The target is prefoldin subunit beta from Candidatus Marsarchaeota.

Target sequence: MSSQDKNAQLARLQEQLRVIIAERQRLELEIKETERVQKEIQALPEGTELYKSTGPVLYKSTTQEVLQGLEKYKAELNERLELYKTQESALRTEIERLRKSVMIQPKFGSEETQG

Starting minibinder sequence: GRPPVEVVSAAEFARLLAEDPRLIVRELTYHDDGTLDAEVVNGDRTRRLRAPDAEVEAAVRAYIERARRSGDVDSLIVRFRTEGYDIVFRLRLR

None of these binders has been made or tested, and all structures and binding outcomes are computed predictions.

## F80V

The binder's Phe80, on strand 4, rests against the target's Val37 and Glu40. If the F80V candidate were built, would it beat the starting design at binding?

Probably not; it is predicted to fall short, so the start remains the running best. No reliable pose emerges, but valine may be too short to cover the helix surface that the ring reaches.

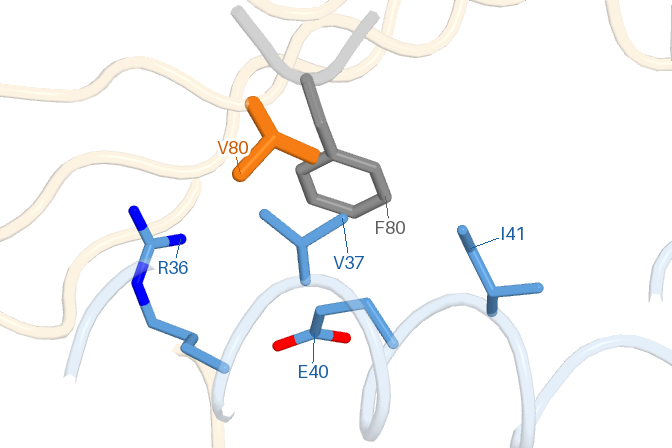
F80V beside target Arg36, Val37, Glu40 and Ile41, with the old side chain gray, the new one orange and the target's residues blue. The close-ups each come from a single predicted structure, whose polar contacts are dashed; the text follows the consensus of the predictions, so the two can differ.

## D86S

Asp86, on binder strand 5, lies against the target's Ser53, and their backbones share a hydrogen bond. Is binding preserved, improved or reduced following D86S?

Reduced, the prediction says, and Asp86 stays. The candidate cannot be placed on the target with confidence. Serine could make the same backbone bond, so the aspartate side chain probably contributes something of its own.

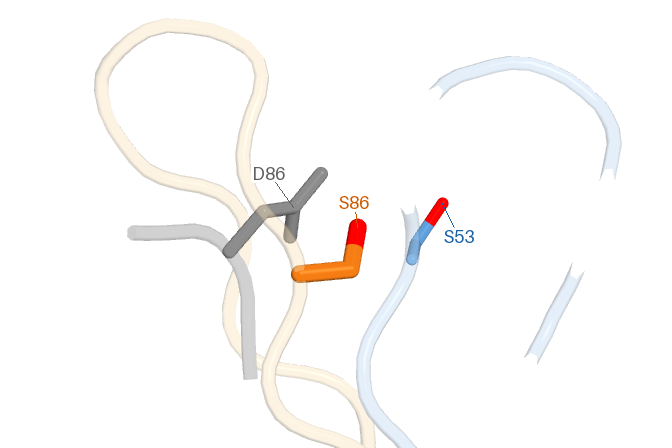
D86S with target Ser53.

## E83W

The binder's loop residue Glu83 only grazes the target's Glu30 and Tyr73. Suppose E83W were introduced: what would happen to binding?

It is expected to weaken, and the substitution is dropped. The bound arrangement is uncertain, though a bulky indole may be hard to accommodate in this loop.

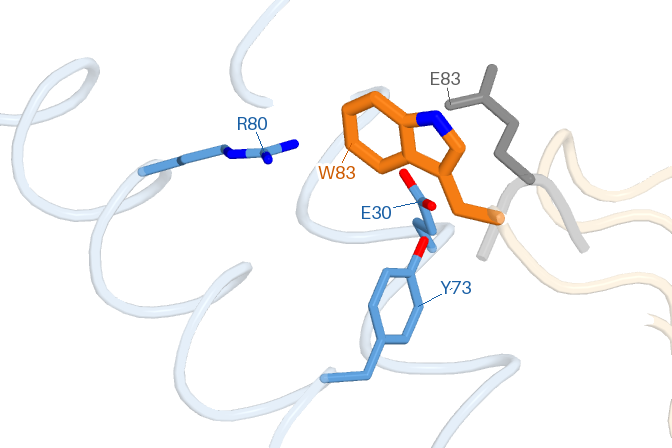
E83W with target Glu30, Tyr73 and Arg80.

## D32G

Asp32, in a binder loop, sits against the target's Glu30, bringing two negative charges together. Is the D32G candidate predicted to bind more strongly?

Yes, far more strongly, and it becomes the running best. Gly32 makes only glancing contact with the target's Leu29, Glu30 and Glu33. The gain probably comes from removing a carboxylate that this acidic stretch of helix repels.

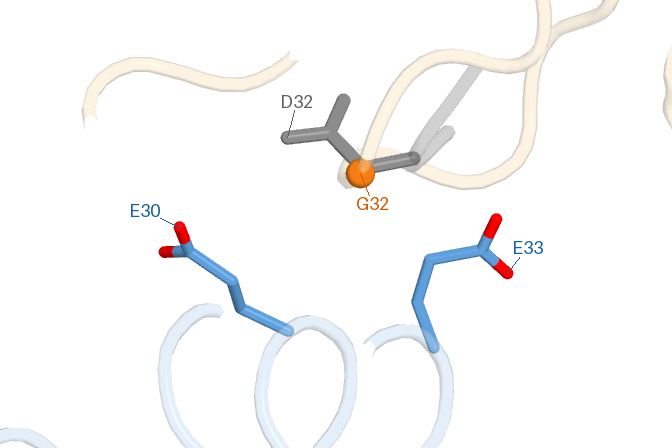
D32G with target Glu30 and Glu33.

## F80L

In the running best, the binder's Phe80 covers the target's Val37, Glu40 and Ile41. Is binding gained or reduced with F80L?

Predicted binding is reduced, so Phe80 stays. Leucine keeps only the contact with Val37. With valine also falling short, hydrophobicity alone seems insufficient, and the site probably needs the breadth of the ring.

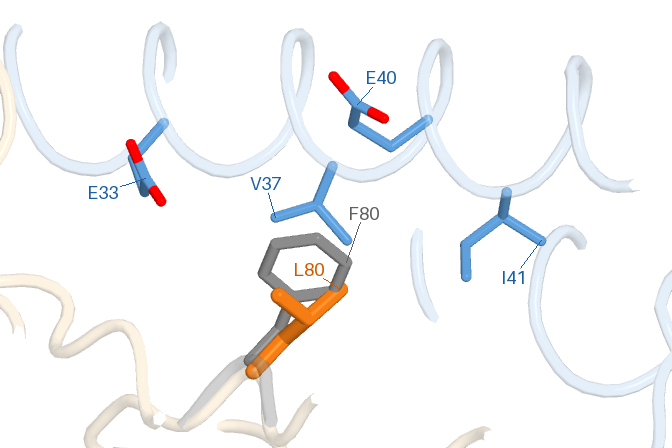
F80L with target Glu33, Val37, Glu40 and Ile41.

## F89Y

Phe89, on binder strand 5, nestles among the target's Ile41, Leu44, Thr48 and Leu50. Is F89Y good or bad news for binding?

Good news, by prediction, and Tyr89 joins Gly32 in the running best. Tyrosine touches the same residues, so the contacts do not explain the gain. Its hydroxyl may suit a partly exposed edge of this patch.

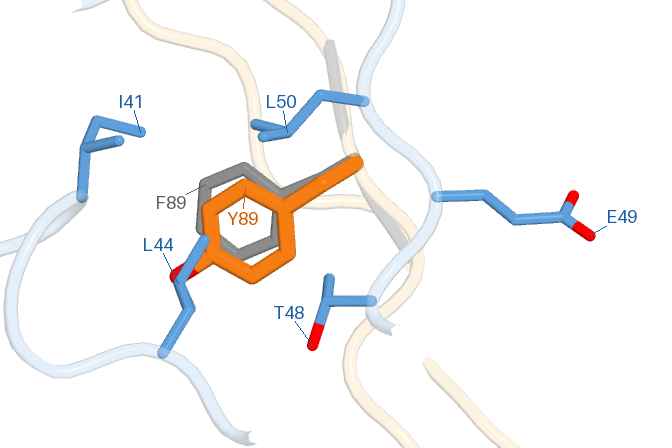
F89Y with target Ile41, Leu44, Thr48, Glu49 and Leu50.

## T82S

The binder's loop residue Thr82, hydrogen-bonded to the target's Glu30 in the starting design, now only brushes Glu30 and Tyr73. Would a T82S candidate beat the running best?

Most likely, yes: modelled binding improves, and the substitution is carried forward. Ser82 hydrogen-bonds to Glu30, and the binder's Arg79 gains a hydrogen bond to the target's Ser53. Shedding threonine's methyl group may let the loop settle more comfortably against the helix.

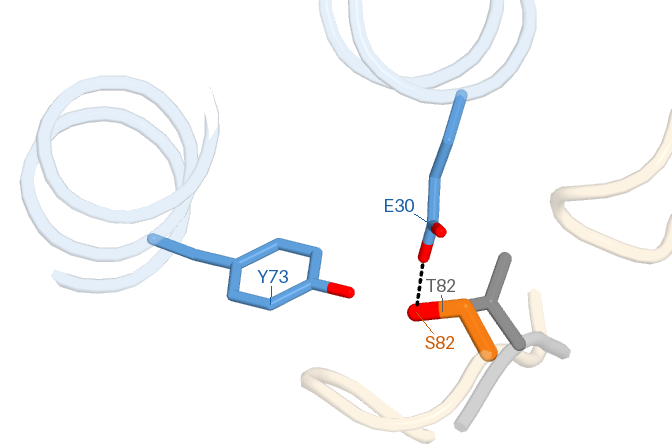
T82S with target Glu30 and Tyr73.

## N42R

Asn42, on binder strand 2, has no lasting contact with the target. Does N42R preserve, improve or reduce binding?

Computed binding is preserved, and the running best is unchanged. Arginine finds no consistent partner either, presumably because the position lies outside the interface.

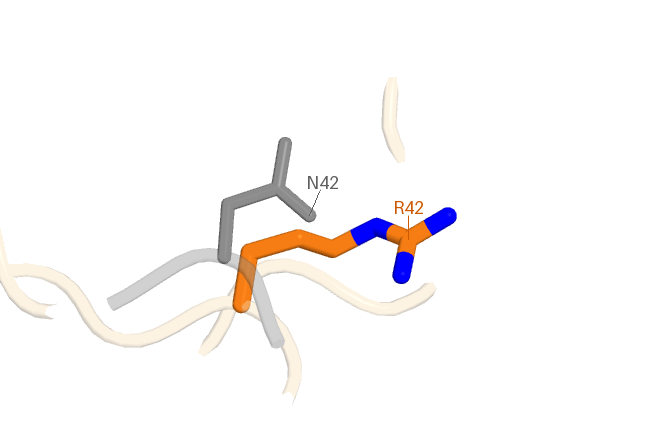
N42R, with no target residue close enough to be drawn.

## S82G

The binder's Ser82 hydrogen-bonds to the target's Glu30. If S82G were introduced, what would become of binding?

Little change is predicted, and Ser82 stays. Glycine hardly reaches Glu30, but the binder's Glu83 gains a backbone hydrogen bond to it and a salt bridge with the target's Arg26. These may offset the lost bond, and small size may matter more here than the hydroxyl.

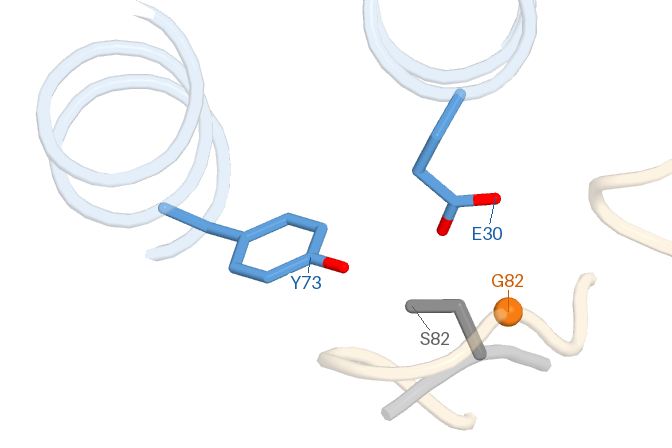
S82G with target Glu30 and Tyr73.

## E83R

The binder's Glu83 skims the target's Glu30, Tyr73 and Arg80. Is the E83R candidate predicted to bind more strongly?

No, it appears comparable and is not kept. Arginine has only faint contact with Glu30 and Tyr73 and forms no salt bridge. Charge seems to matter little at this position, which accepts either flexible side chain more readily than the rigid bulk of tryptophan.

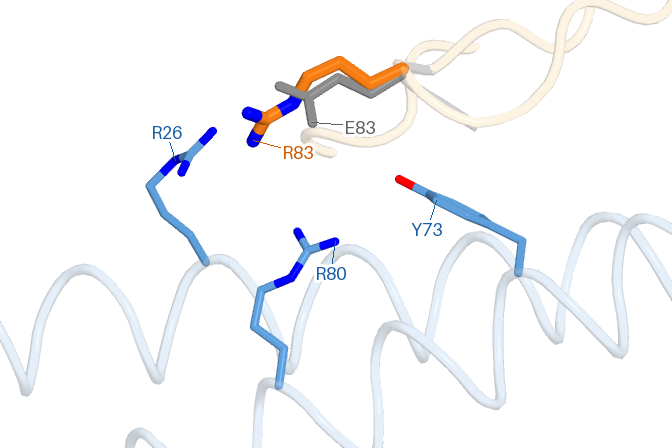
E83R with target Arg26, Tyr73 and Arg80.

## G32H

The binder's Gly32 lies just within reach of the target's Leu29, Glu30 and Glu33. Is binding gained or reduced with G32H?

Neither, in the prediction, so Gly32 stays. Histidine leans on Glu30 and hydrogen-bonds to it, yet only matches glycine. This suggests that what counts at position 32 is the absence of negative charge.

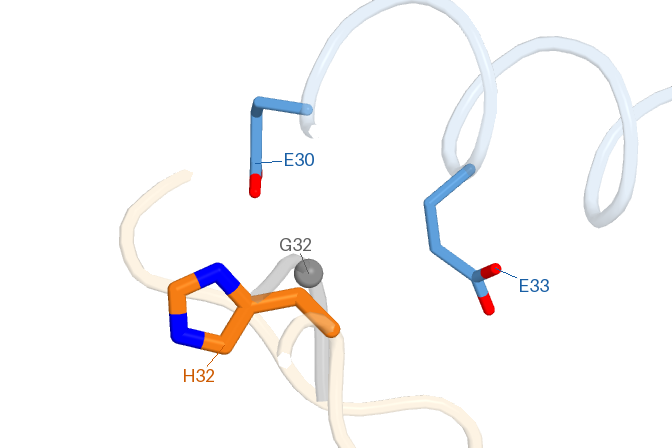
G32H with target Glu30 and Glu33.

## S82W

The running best still has Ser82 and its hydrogen bond to the target's Glu30. Would S82W be good or bad news for binding?

Very bad news: predicted binding falls sharply, and serine is retained. No dependable pose is found. Serine and glycine both do well here and threonine less so, which suggests a tight space that tryptophan overfills.

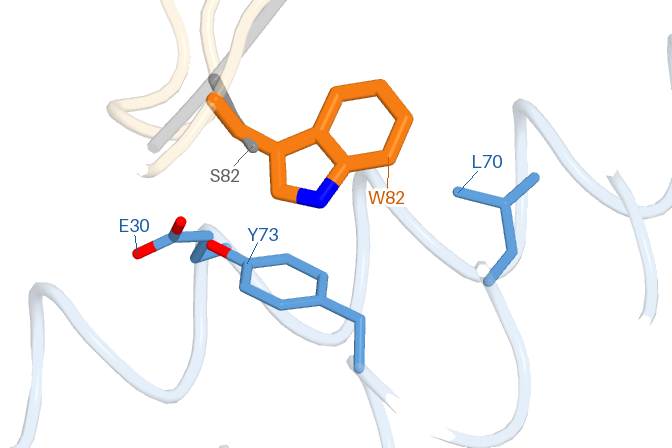
S82W with target Glu30, Leu70 and Tyr73.

## R90Y

Arg90, on binder strand 5, lightly touches the target's Glu49. Assuming the R90Y candidate were built, would it outdo the running best?

Probably not; they are predicted to bind about equally, and Arg90 stays. The new ring lies against the target's Tyr51, but this contact may be too peripheral to add much.

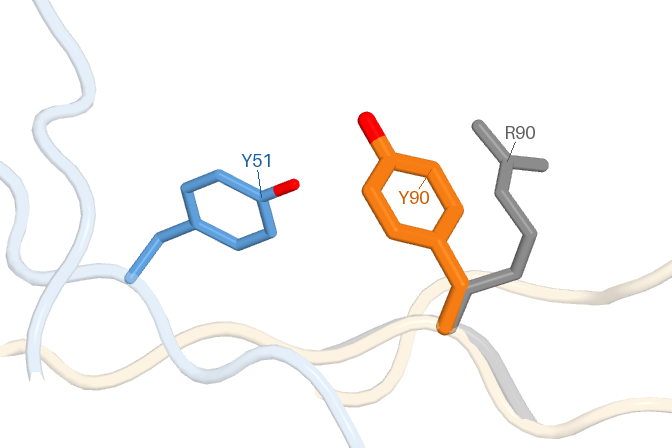
R90Y with target Tyr51.

## Y30F

Tyr30, on binder strand 1, has marginal contact with the target's Arg36. Following Y30F, is binding preserved, improved or reduced?

Preserved, as modelled, and the substitution is set aside. Phenylalanine has no persistent contact with the target, so the hydroxyl and its brush with Arg36 probably contribute little.

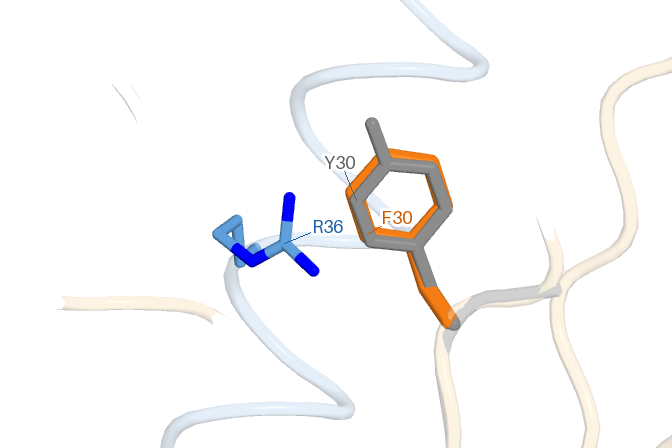
Y30F with target Arg36.

## I87Q

Ile87, on binder strand 5, fits against the target's Val66 and Leu70. Suppose I87Q were made: how would binding respond?

It is expected to weaken greatly, so Ile87 stays. The binder shifts, and glutamine leaves both partners, merely grazing the target's Lys52. A polar amide is probably a poor match for a hydrophobic surface that offers it no hydrogen bonds.

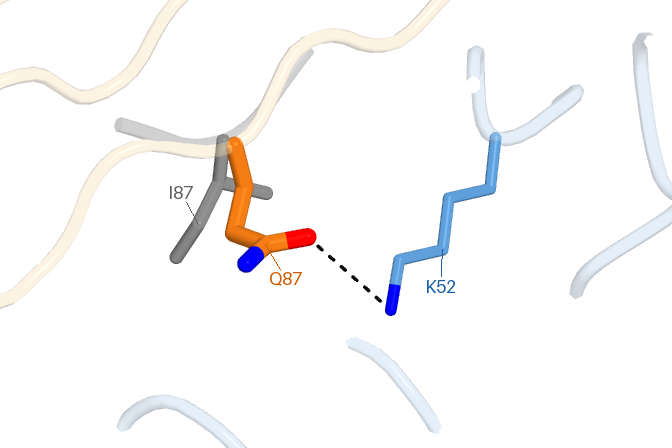
I87Q with target Lys52, the old binder laid onto the new pose.

## Y85D

The binder's loop residue Tyr85 spans the target's Thr34, Val37, Leu70 and Tyr73. Is the Y85D candidate predicted to bind more strongly?

No, it appears to bind far more weakly, and Tyr85 is kept. In the altered pose, aspartate hydrogen-bonds to the target's Thr54, while the binder's Glu57 and Tyr89 gain contact with the target's Arg36 and Ile41, respectively. Hydrogen bonds are lost from binder Arg79 and Asp86 to target Ser53, and from binder Ser82 to target Glu30. The ring probably anchors the binder across the helices, which a short, charged side chain cannot do.

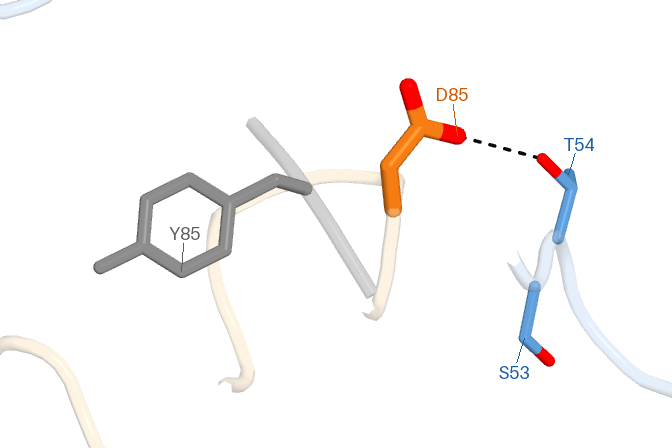
Y85D with target Ser53 and Thr54, the old binder laid onto the new pose.

## D53T

Asp53, on binder helix 2, forms a salt bridge with the target's Arg36 but also lies near the target's negatively charged Glu33. Is binding gained or reduced with D53T?

Gained, according to the prediction, and this candidate becomes the running best. Threonine gives up the salt bridge and scarcely meets Arg36. Relief from the repulsion with Glu33 seems to outweigh that loss, echoing the result at binder position 32.

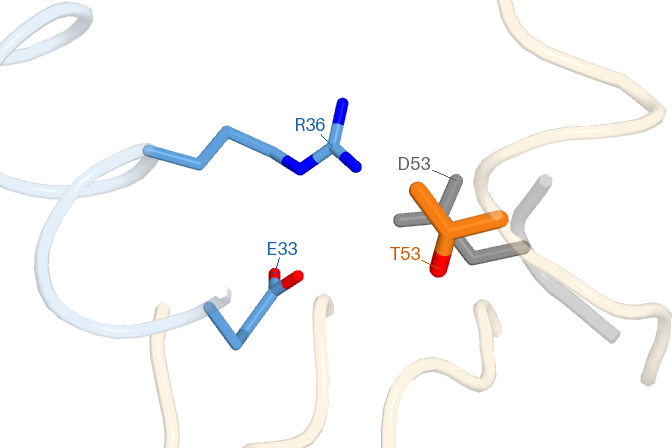
D53T with target Glu33 and Arg36.

## E57F

Glu57, also on binder helix 2, makes slight contact with the target's Arg36. Is E57F good or bad news for binding?

Neither: predicted binding is about the same, and Glu57 stays. Phenylalanine finds no stable contact, probably because no hydrophobic partner is within reach. Elsewhere, the binder's Glu83 comes near the like-charged target Glu30, with no evident net cost.

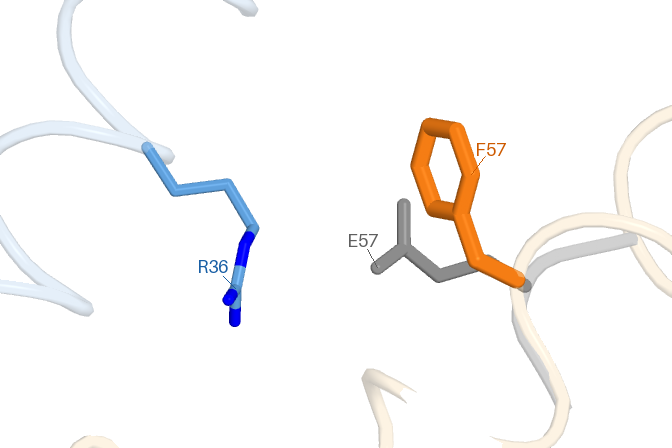
E57F with target Arg36.

## Which design comes out best?

The best design carries D32G, D53T, T82S and F89Y. It is predicted to bind far better than the start, and its interface is modelled with confidence.

Final sequence: GRPPVEVVSAAEFARLLAEDPRLIVRELTYHGDGTLDAEVVNGDRTRRLRAPTAEVEAAVRAYIERARRSGDVDSLIVRFRSEGYDIVYRLRLR

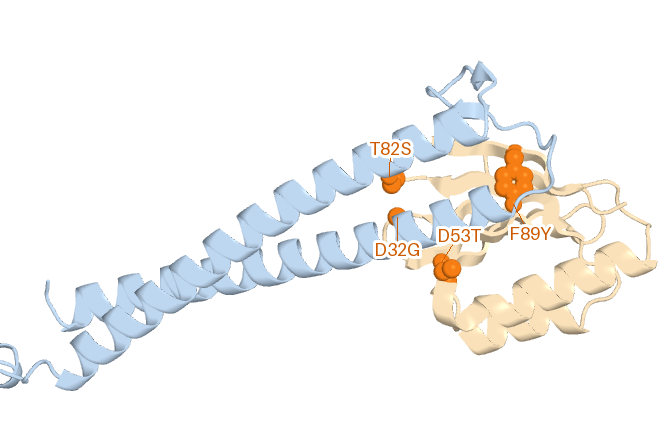
The whole final complex, with the target pale blue, the binder pale orange and the side chains that differ from the start as orange spheres.

## What does this target want from a binder?

The predictions favor a core of large hydrophobic side chains. The binder's Tyr85 spans target Thr34, Val37, Leu70 and Tyr73, and its Ile87 covers target Val66 and Leu70. Aspartate at 85 and glutamine at 87 are both very costly. Binder position 80 prefers phenylalanine to smaller aliphatic residues against target Val37, Glu40 and Ile41. Position 89 prefers tyrosine to phenylalanine, and in the final model it meets target Leu44, Thr48 and Leu50.

Beside this core, binder strand 5 pairs with a target strand through backbone hydrogen bonds, from Asp86 to target Ser53 and from Val88 to target Tyr51. The binder's Arg79 and Asp86 add further hydrogen bonds to Ser53, and aspartate is favored over serine at 86.

Near the target's Glu30 and Glu33, the predictions favor glycine or histidine at binder position 32, threonine at 53, and a small residue such as serine or glycine at 82. The substitutions tried at binder positions 30, 42, 57 and 90 make little difference. What the predictions advise against is shrinking the core side chains or swapping them for strongly polar ones, placing tryptophan at 82 or 83, and setting aspartate beside the target's glutamates, even where it also makes a salt bridge.